The starting design was an 84-residue helical minibinder set against dihydrofolate reductase from Nocardia. Every structure and outcome described here is a computed prediction, not a laboratory measurement.

Target sequence: MRKVIAAFKISADGKYGGPDGYADWVESWPEDFGSWLTTQIDACVLGAEFYPLYEQYWSQVEAAPDEIHPFSGRMPTAEDVEWSGFAAKTPHYVVSKTLKSVTWPNTRILPDLDAVAAMKREPGKDIYLIGGPSIAGAAIDAGLVDELRLIVYPLIVGDGKPLFSSAARHAMQLHTIEQLPEGRLSMVYGIGQ

Starting binder sequence: SRSERALEELERALQEIKEEAERDTSPEAARELLMKIMRLYQDMREILEGDPELMEEMRREMREFFEYLRRKFPSFFAYLFRFF

A model of the two together, with the target as the first chain:
Amino acid sequence: MRKVIAAFKISADGKYGGPDGYADWVESWPEDFGSWLTTQIDACVLGAEFYPLYEQYWSQVEAAPDEIHPFSGRMPTAEDVEWSGFAAKTPHYVVSKTLKSVTWPNTRILPDLDAVAAMKREPGKDIYLIGGPSIAGAAIDAGLVDELRLIVYPLIVGDGKPLFSSAARHAMQLHTIEQLPEGRLSMVYGIGQ
Amino acid sequence: SRSERALEELERALQEIKEEAERDTSPEAARELLMKIMRLYQDMREILEGDPELMEEMRREMREFFEYLRRKFPSFFAYLFRFF
């Protein structure tokens, strides 16, 4: 069966963002995930609320990799550019019962998480569940997520948005841990083994 | 010129977006405004292709406008997690 992989960058006190949900400490998202994601997966799954901004963000990086990105105020990194090219060629699946159409030609609409479960039984590489935290938590509760990867940043946010605040309790199994530059930790957990 | 008229329209559109942002700070409104601004930016890049001086002026104005939004309305960027 194909694995479903979820990945998040969080603070040391377990927050995915500040009080408004924005993670101003994440400068380049793909930097820590890039090459292993692009070699291990052949499909992306995401929620409908996230998809429109995700599509616009990465379309801009692909179209103008040498310009300061208006959302971030920064130049795309080499890893950002690599991801934008990979995402443009990789099938994306938006989970929604209400969305009628999408604009990206490599994108399809799935009605629910049962459709994601069906994808796992088909041949292919692994599936990346992009997020956000709500759909990832629901997928974990449904037993669909096989692997959770965390990059932990060396800061305490305090009053911020906790990762998986509404998910049920799940035991996990540590598969790997790696120290990254600038005091970060990469951890890979198995779920539901 | 077409390019100069486009820059005048851009400034008018940005002022309207600024006023909309001040009236409604809900997450849904913020997401819609960010998508509108990105579409406007992409349209301006297409119109100003071949006019590098006006292109650079447009880029400077858009950078200043996004800096304003990030400072004044940080909640607009609440959906930029993981891959922004």

The binder's second, third and fourth helices faced the enzyme. Binder residues Leu34, Met35, Met38, Phe66 and Leu80 covered a hydrophobic patch around target Leu53, Pro70 and Phe71. Binder Arg45 and Arg59 formed salt bridges with target Glu67, and the binder's terminal Phe84 lay against target Leu53, Tyr54 and Tyr57. Each mutant was compared with its parent, the best design up to that point.

The first substitution, R63L, replaced an arginine in helix 3 that rested on target Ile68. The modelled interaction got stronger, and this mutant became the parent. Leu63 kept Ile68 and also reached target Pro70. A compact hydrophobic side chain probably suits these nonpolar loop residues better than a long, charged one.

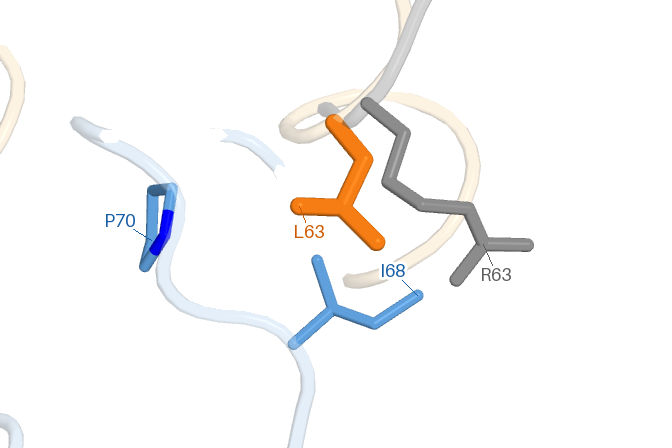
R63L beside target Ile68 and Pro70, with the old side chain gray, the new one orange and target residues blue. Only one of the repeated predictions is pictured each time, with dashes for its possible hydrogen bonds; only those that persist from model to model count as bonds in the text.

In M35L/R59K/Y79E/F84L, the outgoing Met35 had touched target Pro52, Leu53 and Gln56, and Arg59 had paired with target Glu67. Tyr79 had met target Phe50, and Phe84 target Tyr54, Tyr57 and Trp58. The modelled interaction strengthened again, and all four substitutions were carried forward. Leu35 gave up Gln56, Lys59 kept the salt bridge, Glu79 stayed by Phe50, and Leu84 retained the aromatic cluster. Binder Phe76 and Leu80 newly reached Phe50, so better hydrophobic packing may explain the gain, though no one substitution can be credited.

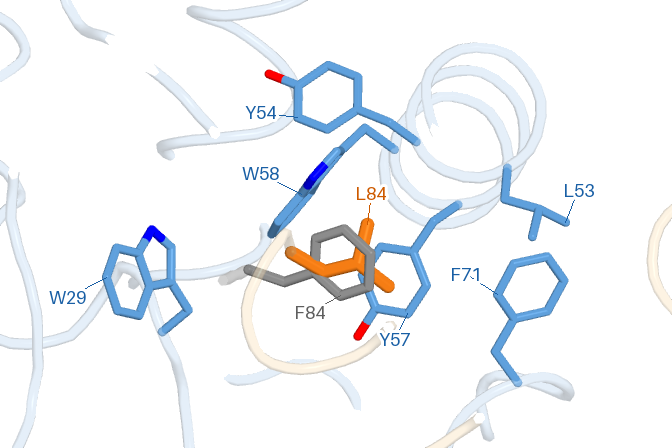
F84L among target Trp29, Leu53, Tyr54, Tyr57, Trp58 and Phe71.

L84K put a charge at the binder's terminus, where leucine lay against target Tyr54, Tyr57 and Trp58. The modelled interaction weakened, so the parent stayed. Lys84 kept Trp58 and formed a salt bridge with target Asp80, but left both tyrosines. The new ion pair apparently did not repay the lost hydrophobic contact.

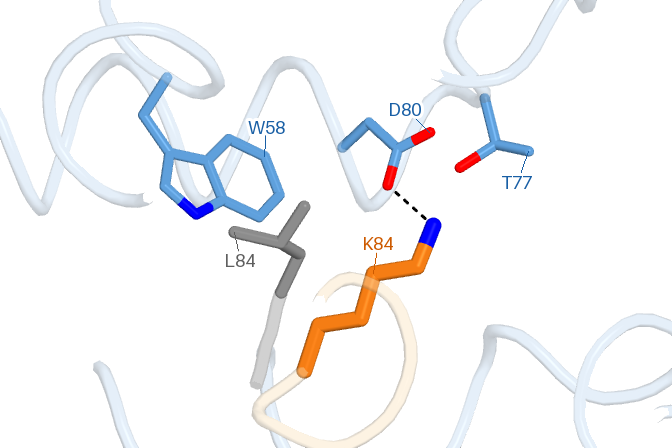
L84K with target Trp58, Thr77 and Asp80, the old binder overlaid on the new pose.

A78S/F83N changed two helix 4 residues: Ala78, which touched target Tyr22, and Phe83, which lay against target Phe50, Gly131 and Gly132. This pair made the modelled interaction stronger and joined the parent. Ser78 kept Tyr22 and hydrogen-bonded to the backbone of target Ala23. Asn83 stayed near Phe50 and Gly131 while hydrogen-bonding to target Tyr16. These loops offer polar partners, which small polar side chains seem able to use, although either substitution might account for the gain.

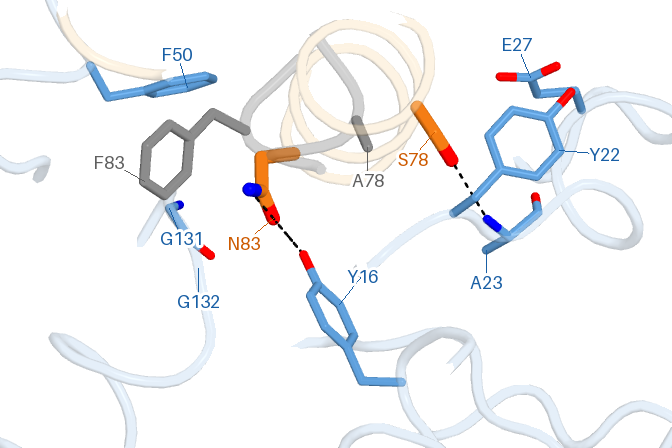
A78S/F83N with target Tyr16, Tyr22, Ala23, Phe50, Gly131 and Gly132.

In helix 2, Y41H/Q42R replaced a tyrosine resting on target Pro70 and a glutamine hydrogen-bonded to target Gln60. The modelled interaction became much weaker, and the pair was dropped. His41 still touched Pro70 and Arg42 found a salt bridge with target Glu55, but binder Met38 lost both Gln60 and Pro70. Packing around that methionine may have loosened.

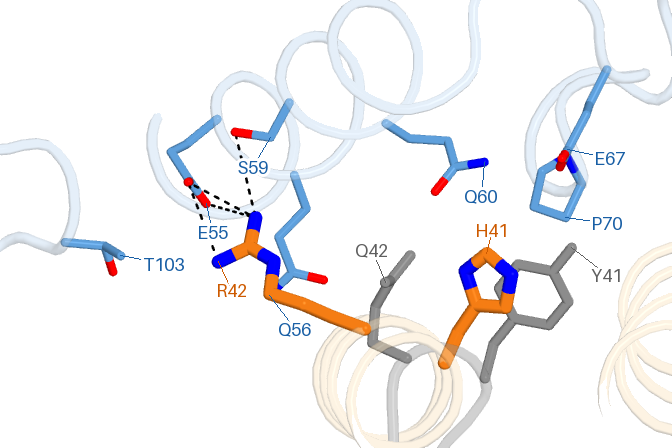
Y41H/Q42R near target Glu55, Gln56, Gln60, Glu67 and Pro70.

R31Y exchanged the helix 2 arginine that lay along target Glu49 and Leu53. On its own, it weakened the modelled interaction sharply and was discarded. Tyr31 kept Leu53 and hydrogen-bonded to the Glu49 backbone, while binder Leu80 lost target Phe71. A rigid ring may disturb nearby packing, and it lacks the positive charge that could complement Glu49.

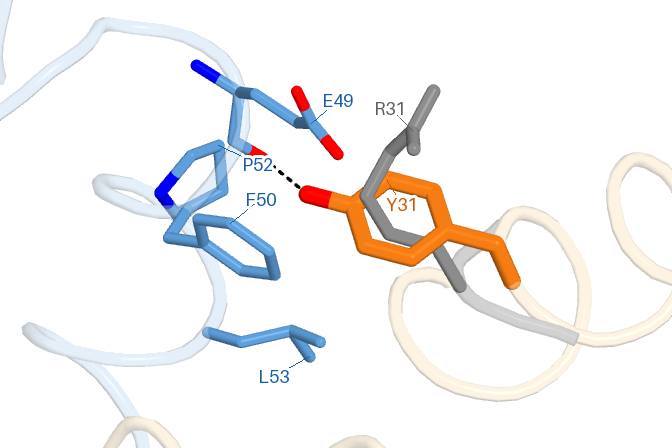
R31Y beside target Glu49, Phe50, Pro52 and Leu53.

Q42R/F81L again altered the glutamine bonded to target Gln60, now along with a phenylalanine touching target Phe71 and Ser72. The modelled interaction was essentially unchanged, and the parent was retained. Arg42 hydrogen-bonded to target Gln56 instead, and Leu81 preserved the phenylalanine's contacts. Both substitutions seemed tolerable, which casts suspicion on Y41H in the earlier pair, although Arg42 sat differently there.

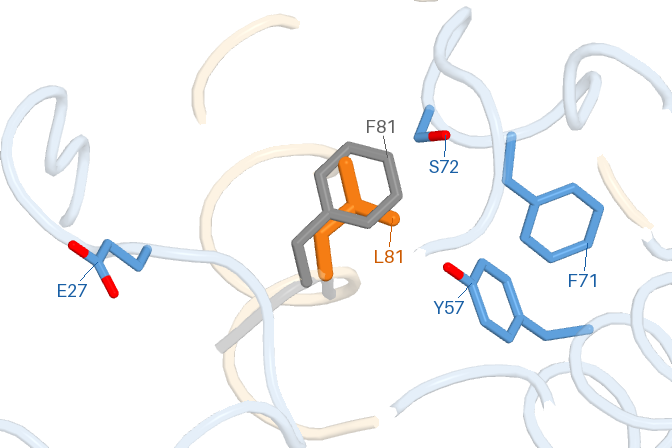
F81L with target Glu27, Tyr57, Phe71 and Ser72.

K59R/L63A/R70V/F81V altered the residues facing one target loop. Lys59 had paired with its Glu67, Leu63 had covered Ile68 and Pro70, Arg70 had hydrogen-bonded to the backbone of Pro70 and Phe71, and Phe81 had touched Phe71 and Ser72. A far weaker modelled interaction ruled this mutant out. Arg59 kept the salt bridge, but the binder shifted, Ala63 lost Ile68, and both valines moved to target Tyr22. The shorter side chains probably could not hold the loop as before.

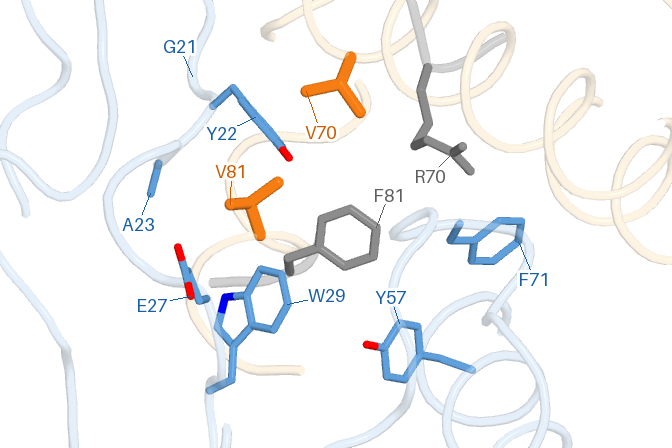
R70V and F81V with target Gly21, Tyr22, Ala23, Tyr57 and Phe71.

Q42R/F76W combined a change to target Gln60's hydrogen-bond partner with enlargement of the phenylalanine on target Leu53. The modelled interaction weakened greatly, and the parent stood. Arg42 again bonded to target Gln56, but Trp76 found no lasting contact, and binder Ser75 and Ser78 lost their hydrogen bonds to the target backbone. Since Q42R had appeared in a neutral mutant, the bulky tryptophan is the likelier cause.

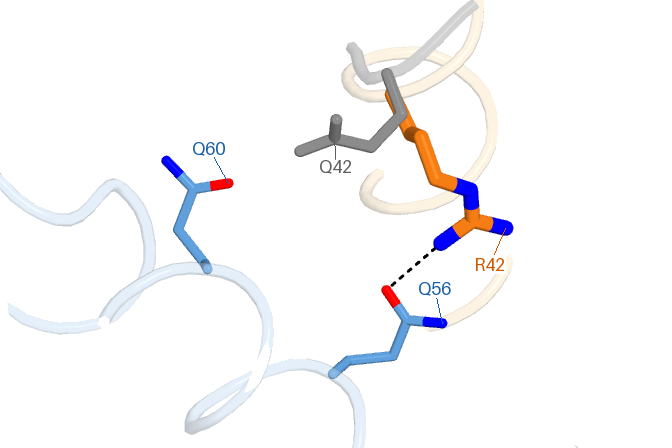
Q42R beside target Gln56 and Gln60.

L80A trimmed the helix 4 leucine that sat among target Phe50, Leu53 and Phe71. The modelled interaction was much weaker, so leucine stayed. Ala80 reached only Leu53, and the same two serines lost their hydrogen bonds. Leu80 appears both to fill a hydrophobic hollow and to seat its helix.

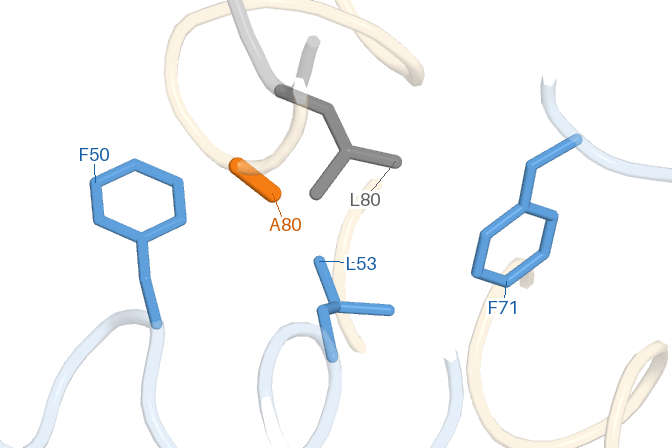
L80A among target Phe50, Leu53 and Phe71.

In L34F/R70T/F77W/L80Y, the old Leu34 and Leu80 had shared target Leu53 and Phe71, Arg70 had bonded to the target's loop backbone, and Phe77 had only grazed Phe71. This mutant was also rejected, with a far weaker modelled interaction. Trp77 reached target Tyr22 and Phe71, but Phe34 lost Leu53 and Thr70 made no stable contact. Tyr80 left target Phe50 and Phe71 for Glu49, keeping Leu53. Crowding and the lost arginine bonds could both have contributed.

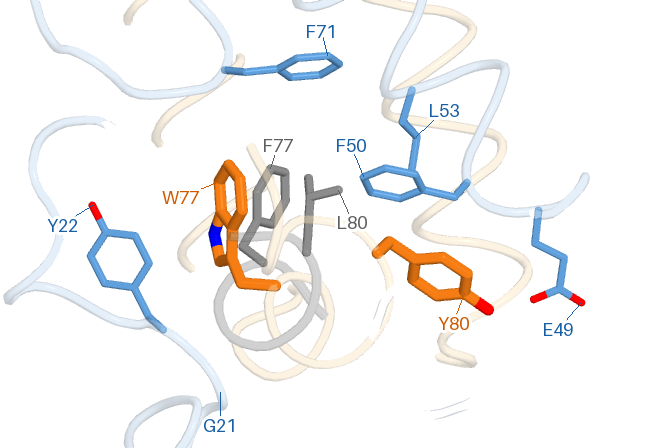
L80Y and F77W with target Tyr22, Glu49, Phe50, Leu53 and Phe71, the old binder overlaid on the new pose.

L63I/F66V/E79R/L84F replaced Leu63 and Phe66, both on target Pro70, along with Glu79 by target Tyr16 and Leu84 in the aromatic cluster. The modelled interaction weakened markedly, and none was kept. Ile63 and Phe84 preserved their predecessors' contacts, but Val66 moved to target Phe71 and Arg79 merely brushed target Tyr22. The binder shifted, and its Met38 and Arg70 also lost contacts with Pro70, suggesting a poorer grip on that loop.

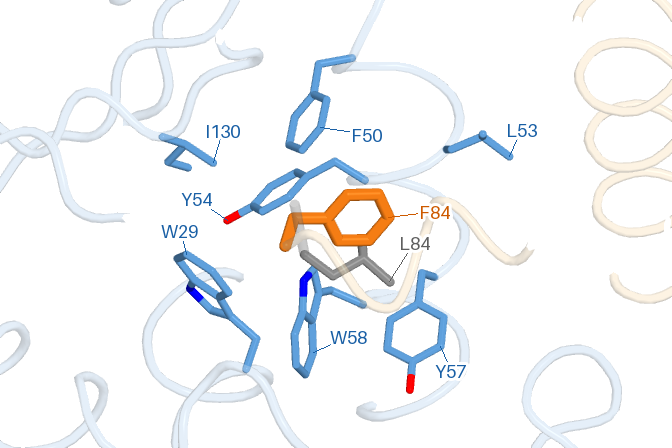
L84F with target Trp29, Phe50, Leu53, Tyr54, Tyr57 and Trp58.

In L35M/F77W/L80R/F81Y, Leu35 had touched target Pro52 and Leu53, while Phe77, Leu80 and Phe81 had bordered target Phe71. The modelled interaction came out much weaker, leaving the parent in place. Met35 added target Gln56, Trp77 met Phe71, and Tyr81 added target Tyr57. Arg80 formed a salt bridge with target Glu49 but lost Phe71, and binder Arg82 ended up near the like charge of target Arg74. The added contacts may have been outweighed by these unfavorable placements of charge.

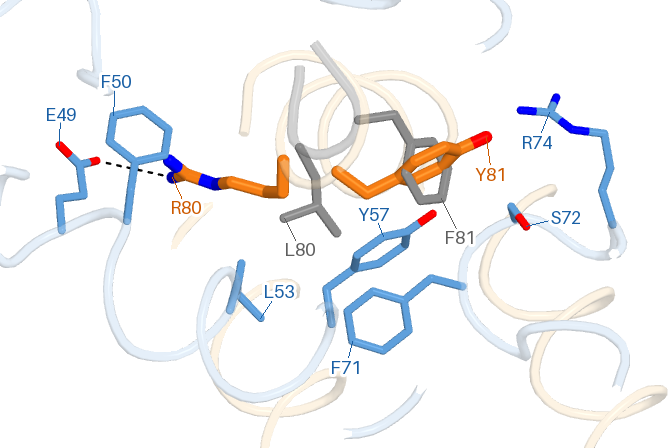
L80R and F81Y with target Glu49, Phe50, Leu53, Tyr57, Phe71, Ser72 and Arg74.

L63F/F66Y/L80Y/L84F enlarged Leu63 and Phe66 at target Pro70, and Leu80 and Leu84 beside target Phe50. The modelled interaction was far weaker, and the mutant was set aside. It could not be placed reliably on the target, so crowding is plausible but no contacts explain the result.

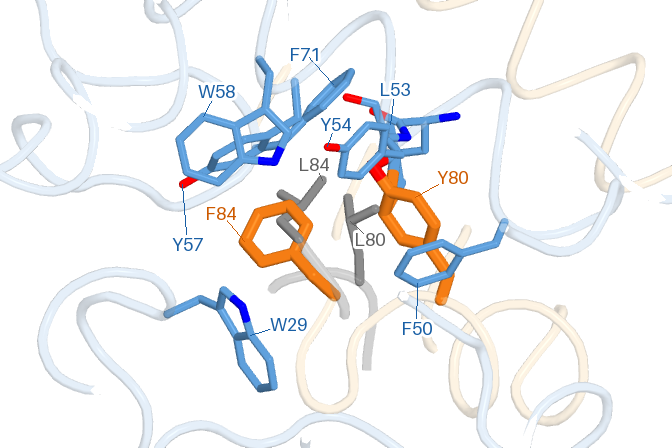
L80Y and L84F with target Phe50, Leu53, Tyr54, Tyr57, Trp58 and Phe71.

R31K/Y41G/K59L/L80F replaced Arg31 by target Glu49, Tyr41 on target Pro70, Lys59 paired with target Glu67, and Leu80 in the hydrophobic hollow. The modelled interaction again weakened severely, and the parent was kept. No dependable binding arrangement emerged, so the cause is uncertain, though glycine tends to destabilize helices and leucine cannot form a salt bridge.

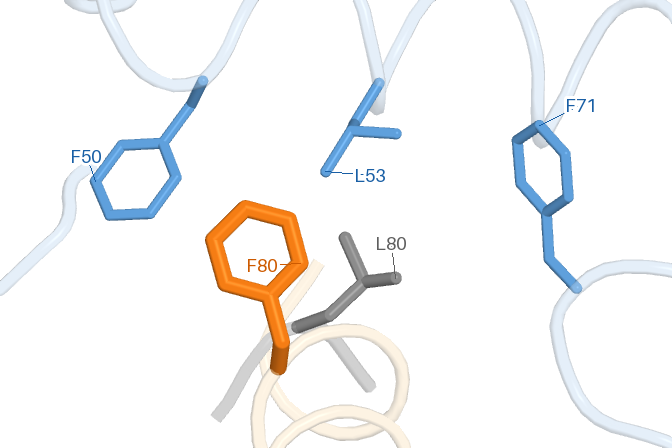
L80F beside target Phe50, Leu53 and Phe71.

The best design therefore carried M35L/R59K/R63L/A78S/Y79E/F83N/F84L. Its interface was confidently predicted, and its modelled interaction was far stronger than that of the starting design.

Final binder sequence: SRSERALEELERALQEIKEEAERDTSPEAARELLLKIMRLYQDMREILEGDPELMEEMKREMLEFFEYLRRKFPSFFSELFRNL

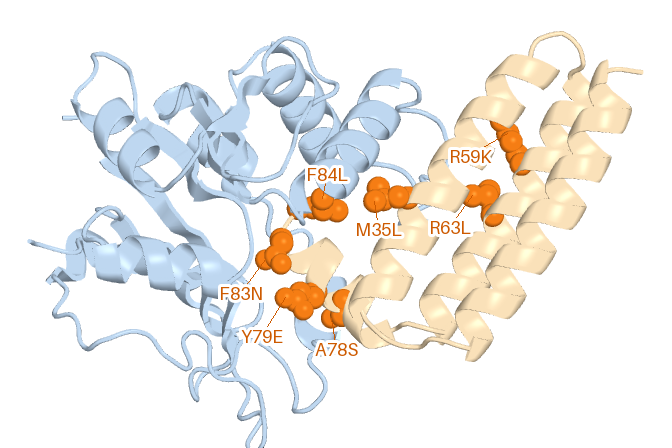
The final complex, with the target pale blue, the binder pale orange and side chains that differ from the start as orange spheres.

For this target, the predictions favor close hydrophobic cover of Phe50, Leu53, Pro70 and Phe71, supplied by binder Leu34, Leu35, Met38, Tyr41, Phe66, Phe76 and Leu80. Position 80 appears especially demanding, since alanine alone weakened the modelled interaction, as did every combination with a larger residue there. Leucine is also favored at binder position 63, against target Ile68 and Pro70, and a hydrophobic residue at 84, against the target's aromatic cluster.

Around that core, the predictions favor arginine at binder position 31, positive charges at 45 and 59 facing target Glu67, and Arg70 bonding to the target's loop backbone. Small polar residues at 78 and 83, favored as a pair, reach the target's Ala23 backbone and Tyr16. The predictions argue against emptying the core, crowding it with larger rings, or trading hydrophobic contact for a new salt bridge.